The target was a blue (type 1) copper domain-containing protein from Bdellovibrionales.

Target sequence: MKYAILVCLMFSAHVQAGEHTVTQKDKKFSQTEIKIKVGDSISFKNDEKDVTHNVYSLGPTNEFELKSQAPGEVSKVEFKKPGTTDVECAIHTGMKLKVTVEK

Starting nanobody, numbered sequentially: QVQLQESGGGLVQAGGSLRLSCAASGRTFSIGRVAWFRQTPGKEREFVAAIFSIGGTPLYADSVKGRLTISRGNAKNTVSLQMNVLKPDDTAVYYCAAKGPGKVPGSSYWGQGTQVTVSS

Predicted structure:
Amino acid sequence: MKYAILVCLMFSAHVQAGEHTVTQKDKKFSQTEIKIKVGDSISFKNDEKDVTHNVYSLGPTNEFELKSQAPGEVSKVEFKKPGTTDVECAIHTGMKLKVTVEK
Amino acid sequence: QVQLQESGGGLVQAGGSLRLSCAASGRTFSIGRVAWFRQTPGKEREFVAAIFSIGGTPLYADSVKGRLTISRGNAKNTVSLQMNVLKPDDTAVYYCAAKGPGKVPGSSYWGQGTQVTVSS
């Protein structure tokens, strides 16, 4: 008596999180807004020659503070919650990036 | 809304010390960052120091590192700026600034400022 074993291939779709880059130069972010997915990361690159930045978000979702960020430094932040937050510089009050994180 | 009141400014000789205080009232539980800025006439406001509610080491401008210290004050909802080894170039109006989370109303607030004058 021959048993037919049906093997269901479970596709584990490994959705790799997107990686994005935003730069700071001339006391500005490279863009005014960005849309990303939950689990994506943004690398914040200080592309200034001699200006220090401090990139932060106060939430209400995705709160972080990157400390002093010297010229040439790259700091990666993972965005784990859906929603919108403003990312700013504590040193330069006119710098603002709107991050929208979609499910 | 958050209201901010600076105090502790005044006239001091070079090499002297002052302690500034920033008292916050109103919706103070929504404040995520307190900073000090300073301004001289005809110039834009300059960053001095910041402290974040999420912890970590305070942030300082290079021009004030080692001389100025920002800390949470003993009184509730206060932040202090201890100013040591003051120089004539530190003469400015010092503003306390607070920022809340996200785009919630009242997310950025400024005090009226306190004058610091350092004579040589």
């Amino acid at each position: 008596m021959k048993y037919a074993i049906l093997v269901c291939l479970m596709f584990s779709a490994h959705v790799q999180a997107g990686e994005h880059t935003v730069t700071q130069k001339d006391k500005k972010f490279s863009q005014t807004e960005i849309k990303i997915k939950v689990g994506d990361s943004i690398s914040f690159k200080n592309d200034e020659k001699d200006v220090t930045h401090n990139v932060y978000s106060l939430g209400p979702t995705n709160e972080f503070e990157l400390k002093s960020q010297a010229p040439g430094e790259v700091s990666k932040v993972e965005f784990k919650k859906p929603g919108t937050t403003d990312v700013e510089c504590a040193i330069h009050t006119g710098m603002k990036l709107k991050v929208t994180v979609e499910k | 809304q958050v209201q901010l009141q600076e105090s502790g400014g005044g006239l001091v000789q070079a090499g002297g010390s002052l302690r500034l205080s920033c008292a916050a009232s109103g919706r103070t539980f929504s404040i995520g960052r307190v900073a000090w800025f300073r301004q001289t006439p005809g110039k834009e406001r300059e960053f001095v120091a910041a402290i974040f509610s999420i912890g970590g080491t305070p942030l300082y401008a290079d021009s004030v590192k080692g001389r100025l210290t920002i800390s949470r004050g003993n009184a509730k909802n206060t932040v202090s700026l201890q100013m040591n080894v003051l120089k004539p170039d530190d003469t400015a109006v010092y503003y306390c600034a607070a920022k809340g989370p996200g785009k919630v109303p009242g997310s950025s607030y400024w005090g009226q400022g306190t004058q610091v004058t350092v004579s040589s």

All structures and effects described here are a model's predictions, plausible but untested by experiment.

## Design 1

Gly55 to Tyr, Leu59 to Thr and Gly102 to Ala gave a design predicted to bind far worse than the starting nanobody, which remained the current lead. In CDR2, Leu59 had rested against the target's Asn54 and Ser68, which the smaller, polar threonine only grazed. Tyr55 found no lasting partner, and the binder shifted, losing contacts with the target's Phe64 and Leu58.

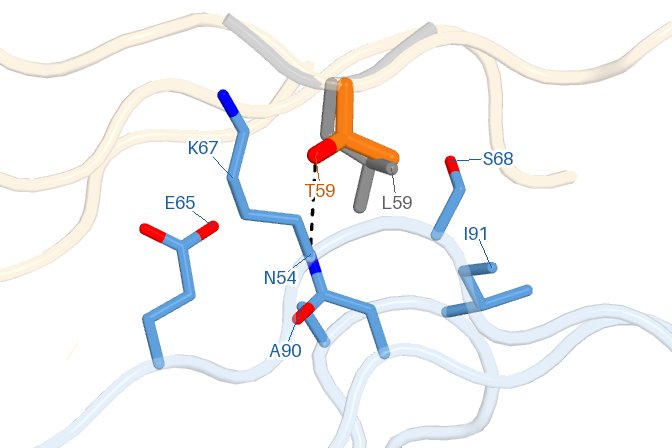
Leu59 to Thr near the target's Asn54 and Ser68, with the old side chain gray, the new one orange and target residues blue. Here and below, any dashes link polar atoms that lie close in one sampled model; the discussion ignores those that don't recur across predictions.

## Design 2

With Arg33 to Met and Pro105 to Asn, the nanobody was predicted to bind better and became the current lead. In CDR1, Met33 settled against the target's Tyr56, which arginine had only brushed. In CDR3, Asn105 made a backbone hydrogen bond to the target's Asp86; proline lacks the backbone NH to donate one. The binder's Gly102 also gained a backbone bond with the target's Leu58, and Val104 reached the target's Thr84. Either edit could have driven the gain.

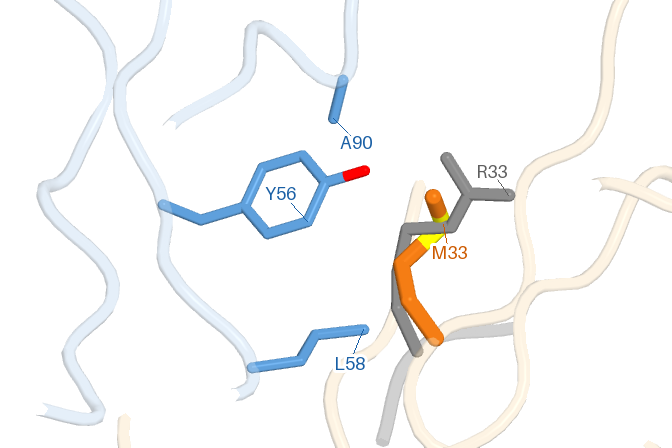
Arg33 to Met beside the target's Tyr56, Leu58 and Ala90.

## Design 3

Ile54 to Ala, Gly55 to Arg and Pro101 to Arg left predicted binding about the same, and none was kept. Alanine gave up most of isoleucine's contact with the target's Glu63, Phe64 and Glu65. Arg55 made a backbone hydrogen bond to that Glu65, and Arg101 formed a salt bridge with Glu63, so gains and losses may have cancelled.

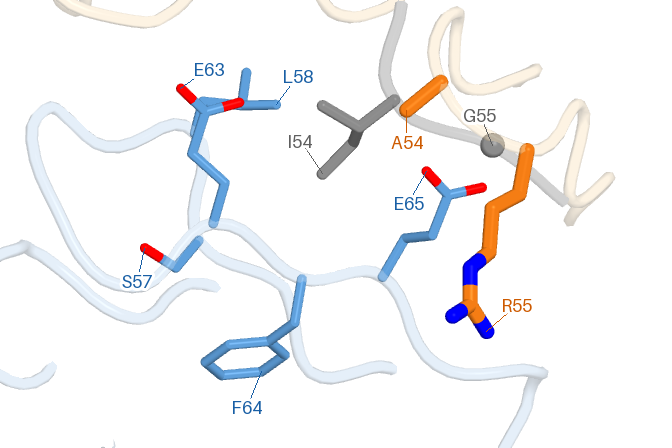
Ile54 to Ala and Gly55 to Arg near the target's Glu63, Phe64 and Glu65.

## Design 4

The combination of Phe52 to Ser, Ile54 to Met and Gly106 to Leu was predicted to bind worse than the current lead. Phe52 had covered the target's Tyr56, Glu65 and Ala90, whereas serine offered only a hydrogen bond to Glu65. Met54 kept isoleucine's partners and Leu106 reached the target's Ala90, but the binder moved and CDR3 lost its backbone bonds to the target's Leu58 and Asp86.

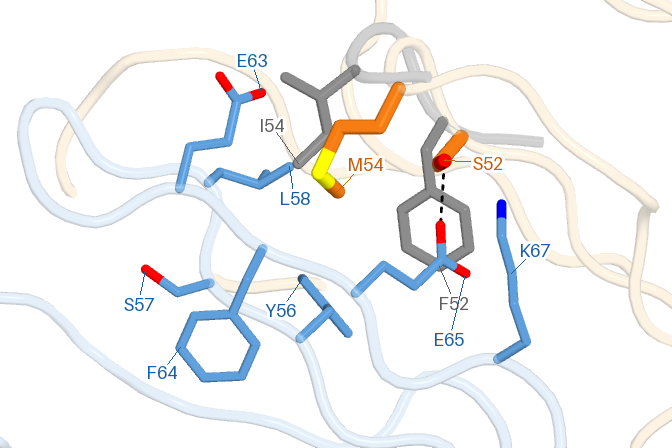
Phe52 to Ser and Ile54 to Met near the target's Tyr56, Phe64 and Glu65.

## Design 5

Phe52 to Leu, Gly55 to Ala and Thr57 to Gln were also predicted to make binding worse. Leu52 still met the target's Tyr56 and Glu65 but not Ala90, and Gln57 lost threonine's faint contact with the target's Glu65 and Lys67. Ala55 changed little. Leucine may have been a poor substitute for a broad, flat ring.

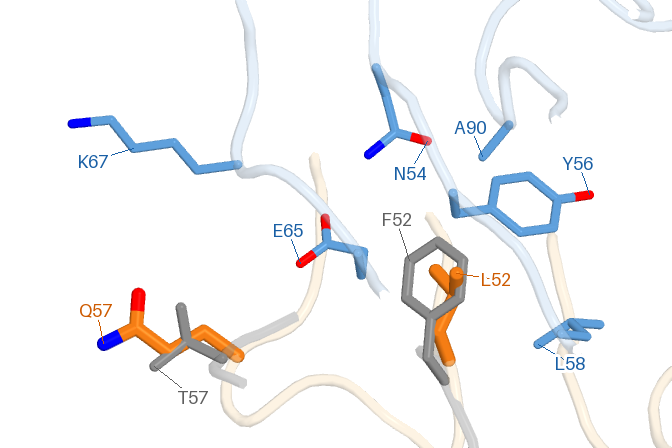
Phe52 to Leu and Thr57 to Gln near the target's Tyr56, Glu65 and Lys67.

## Design 6

After Leu59 to Thr, Gly100 to Val and Asn105 to Arg, predicted binding was worse. Thr59 traded leucine's packing against the target's Asn54, Ser68 and Ile91 for a hydrogen bond to Asn54. Val100 made no lasting contact, and CDR3 again lost its backbone bonds to the target's Leu58 and Asp86. Either region could have been responsible.

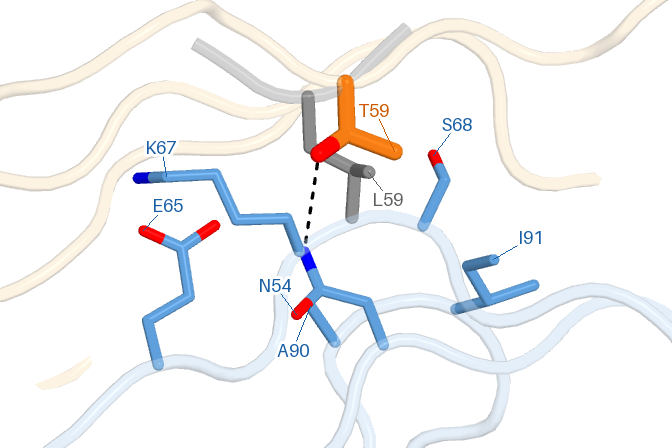
Leu59 to Thr among the target's Asn54, Ser68 and Ile91.

## Design 7

A design carrying Gly102 to Arg, Lys103 to Val and Val104 to Leu was predicted to bind about as well as the current lead and was set aside. Arg102 exchanged glycine's backbone bond with the target's Leu58 for a salt bridge to Asp86, but sat near the target's like-charged Lys98. Val103 met the target's Pro60, while Leu104 lost the target's Thr84. The loop apparently swapped one set of contacts for a comparable one.

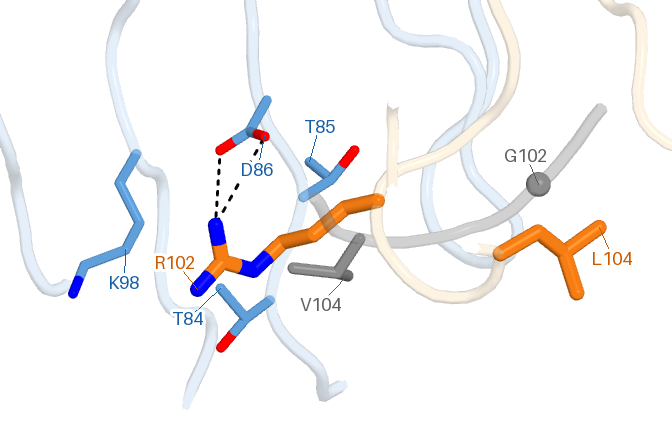
Gly102 to Arg and Val104 to Leu near the target's Thr84, Asp86 and Lys98, with the old binder overlaid on the new pose.

## Design 8

Gly32 to Gln, Leu59 to Val and Gly102 to Ala produced a nanobody predicted to bind worse. Gln32 added a hydrogen bond to the target's Glu63, but the shorter Val59 retained only the target's Asn54, losing Ser68 and Ile91. CDR3 also let go of the target's Leu58 backbone, Thr84 and Asp86. These losses probably outweighed the new bond.

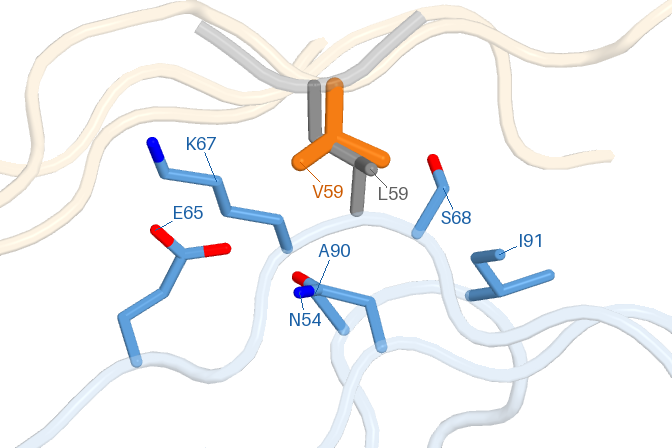
Leu59 to Val beside the target's Asn54, Ser68 and Ile91.

## Design 9

Pairing Ile54 to Ala with Lys103 to Val was predicted to make binding worse. Ala54 only skimmed the target's Glu63, where isoleucine had also lain against Phe64 and Glu65, and the binder's Phe52 slipped off the target's Ala90. Lys103 had made only glancing contacts, so lost CDR2 packing seemed the likelier cause.

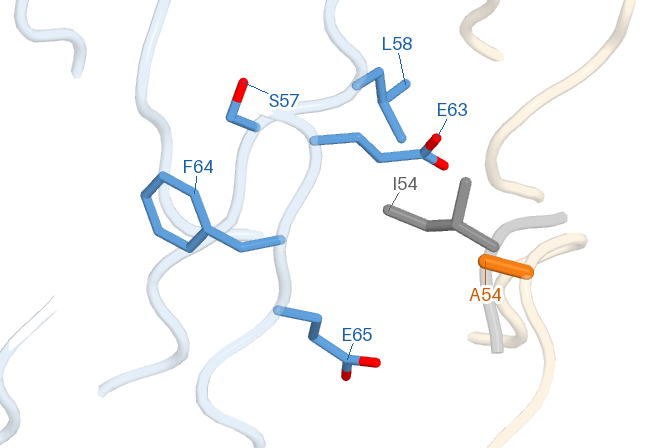
Ile54 to Ala beside the target's Glu63, Phe64 and Glu65.

## Design 10

With Phe52 to Lys, Thr57 to Asp and Lys103 to Ile, the design was predicted to bind far worse. Lys52 reached the target's Tyr56, hydrogen-bonded to Asn54 and formed a salt bridge with Glu65, but missed Ala90. Asp57 had no stable partner, and Ile103 stayed peripheral. Placing a charge where a ring had been may have cost more in shed water than the bridge repaid.

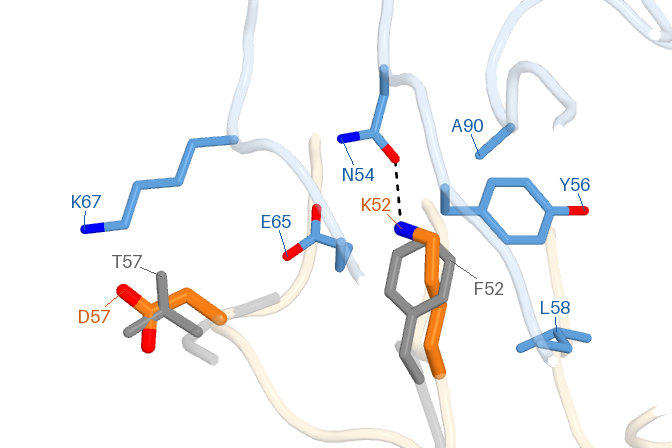
Phe52 to Lys and Thr57 to Asp near the target's Asn54, Tyr56 and Glu65.

## Design 11

Gly100 to Leu, Pro101 to Arg and Ser107 to Pro gave a design predicted to bind better, and it became the current lead. Pro101 had only grazed the target's Leu58, whereas arginine formed a salt bridge with the target's Glu63, this time with the binder's Ile54 intact. The binder's Val104 gained the target's Pro60, though Phe52 lost Ala90. Leu100 and Pro107 added no firm contacts but might have stiffened CDR3, so the bridge could not take sole credit.

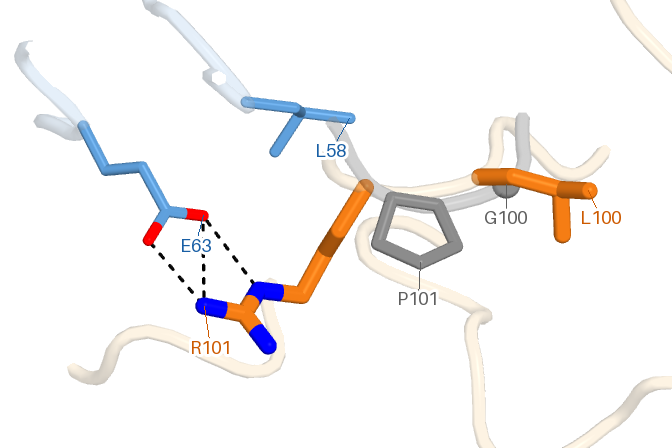
Pro101 to Arg and Gly100 to Leu near the target's Leu58 and Glu63.

## Design 12

Gly32 to Pro, Leu100 to Pro and Asn105 to Thr were predicted to make binding worse than in the current lead. Asn105 had hydrogen-bonded to the target's Asp86 and Lys96; threonine kept only the Lys96 bond. Pro32 leaned on the target's Leu58, but the binder's Gly102 lost its backbone bond there, perhaps because Pro100 reshaped the loop.

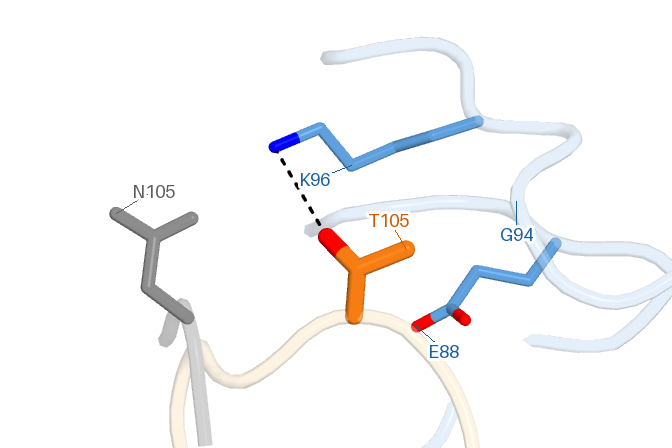
Asn105 to Thr near the target's Gly94 and Lys96, with the old binder overlaid on the new pose.

## Design 13

Ile54 to Ala, Thr57 to Ser and Lys103 to Val made little difference to predicted binding and were not retained. Ala54 lost the target's Glu63 and Phe64, Ser57 replaced threonine's hydrogen bond to the target's Lys67 with a backbone one, and Val103 hardly engaged. The contacts did not explain why two edits that had hurt in design 9 were tolerated here.

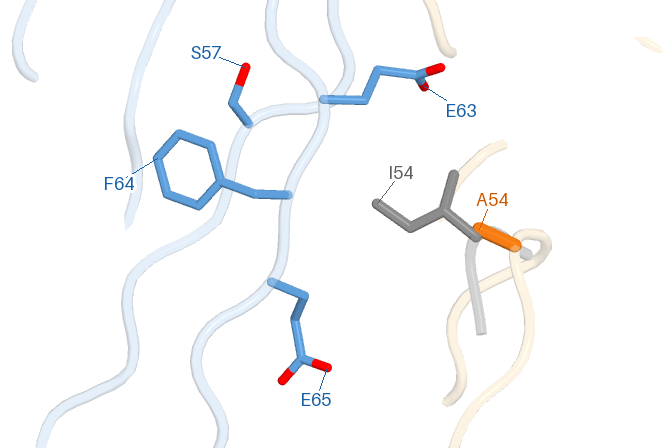
Ile54 to Ala near the target's Glu63 and Phe64.

## Design 14

For Leu59 to Ile with Lys99 to Asn, the prediction was worse binding. Ile59 kept the target's Asn54 and Ile91 but exchanged Ser68 for Lys67. Neutral Asn99 gave up lysine's salt bridge with the target's Glu88, and CDR3 rearranged, bonding to that glutamate through its backbone while leaving the target's Pro60 and Thr84. The missing charge pair was a plausible cause.

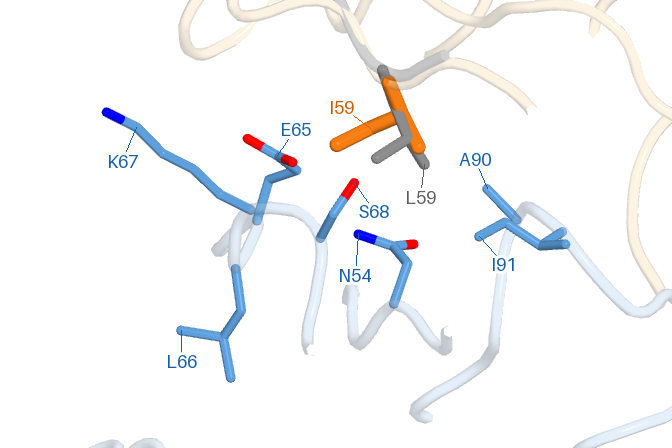
Leu59 to Ile among the target's Asn54, Lys67, Ser68 and Ile91.

## Design 15

A nanobody with Phe52 to Tyr, Gly56 to Asn and Asn105 to Arg was predicted to bind worse. Tyr52 preserved the ring's packing and added a hydrogen bond to the target's Asn54, while Asn56 found no partner. Arg105 gained a salt bridge with the target's Asp86 but lost the bond to Lys96, which now lay near the binder's like-charged Lys99. The binder's Trp110 also left the target's Thr93. Extra polar bonds did not ensure a gain.

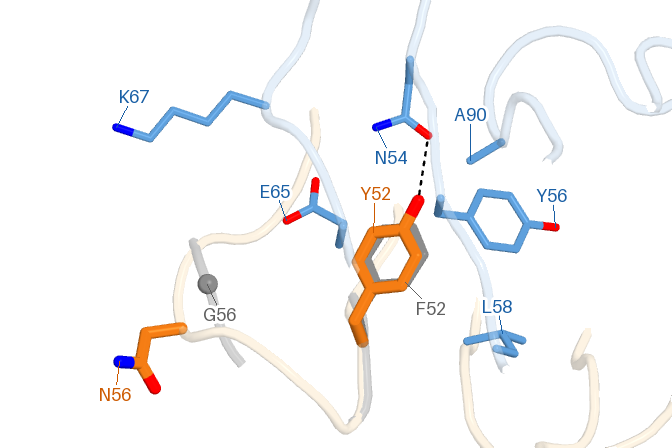
Phe52 to Tyr and Gly56 to Asn near the target's Asn54, Tyr56 and Glu65.

## Design 16

Phe52 to Pro, Gly56 to Pro and Leu59 to Asn likewise led to worse predicted binding. Pro52 kept the target's Glu65 but lost Tyr56, and Pro56 made no stable contact. Asn59 hydrogen-bonded to the target's Asn54 without reaching Ser68 or Ile91. CDR2 probably suffered from giving up two large nonpolar side chains.

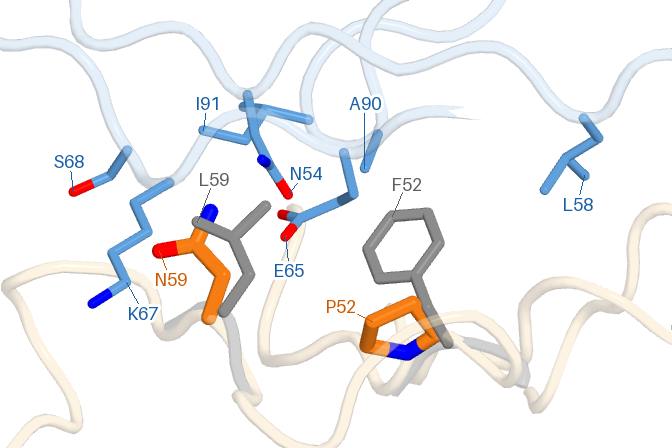
Leu59 to Asn and Phe52 to Pro near the target's Asn54, Glu65, Ser68 and Ile91.

## Design 17

Together, Phe52 to Tyr, Lys103 to Arg and Val104 to His were predicted to make binding worse. Tyr52 again bonded to the target's Asn54, and Arg103 remained marginal. His104 abandoned valine's seat on the target's Pro60 and Thr84 for a hydrogen bond to Asp86 and contact with Lys98, possibly a poor exchange.

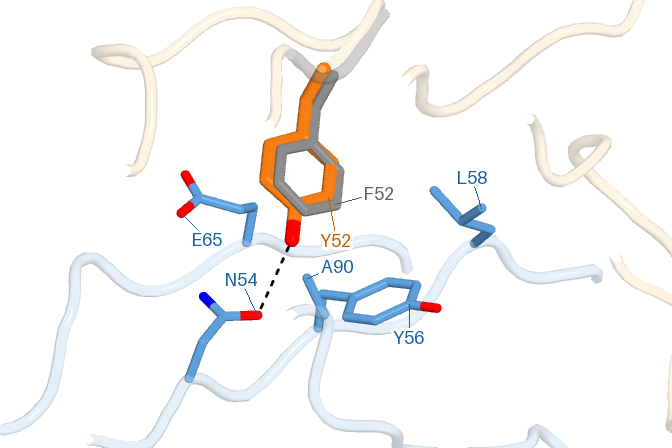
Phe52 to Tyr beside the target's Asn54, Tyr56 and Glu65.

## Design 18

The design with Phe52 to Leu, Leu100 to Pro and Val104 to Ala was predicted to bind far worse. Leu52 kept the target's Tyr56 and Glu65, and Pro100, like leucine, only brushed the target's Leu58. Ala104 no longer sat firmly on the target's Pro60 and Thr84. Smaller side chains may have loosened both loops, though the contacts alone did not account for so large a drop.

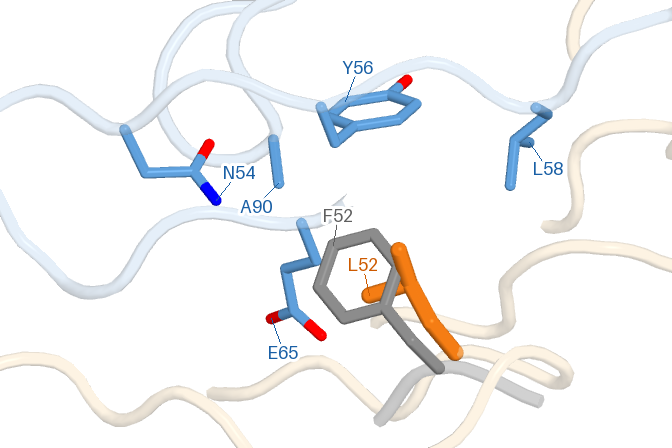
Phe52 to Leu beside the target's Tyr56 and Glu65.

## What the target wants

Design 11 was best overall, predicted to bind far better than the start, with a confidently modelled interface. It carried Arg33 to Met, Gly100 to Leu, Pro101 to Arg, Pro105 to Asn and Ser107 to Pro.

Final sequence: QVQLQESGGGLVQAGGSLRLSCAASGRTFSIGMVAWFRQTPGKEREFVAAIFSIGGTPLYADSVKGRLTISRGNAKNTVSLQMNVLKPDDTAVYYCAAKLRGKVNGPSYWGQGTQVTVSS

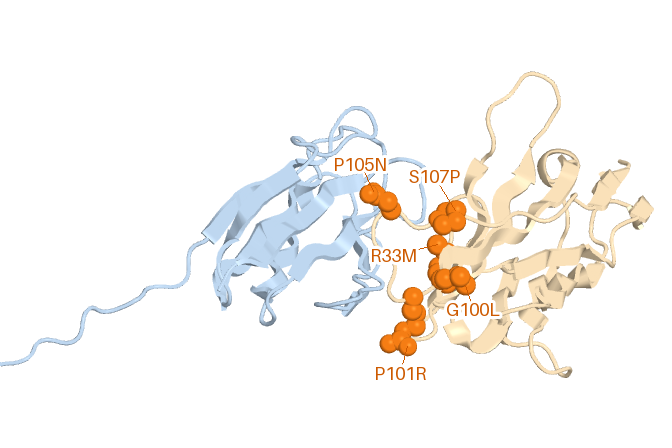
The final complex, with the target pale blue, the binder pale orange and side chains that differ from the start as orange spheres.

The predictions favored nonpolar binder side chains over the target's strands and adjoining loops: Met33 and Phe52 on the target's Tyr56, Leu59 on its Asn54, Ser68 and Ile91, and Val104 on its Pro60 and Thr84. Ile54 covered the target's Phe64 but was sometimes dispensable. The unedited framework residues Phe37, Phe47 and Trp110 lay against the target's Ala90, Ile91 and Thr93.

In CDR3, they favored positive charges at Lys99 and Arg101, facing the target's Glu88 and Glu63, and a loop whose Gly102 and Asn105 could make backbone bonds to the target's Leu58 and Asp86.

They disfavored replacing the binder's Phe52 or Leu59, since every design that did so fared worse, even with a similar side chain or an added hydrogen bond. Neutralizing Lys99, shrinking Val104 and placing proline at binder position 100 also looked unfavorable. Because edits always came in groups, each of these preferences remained an inference.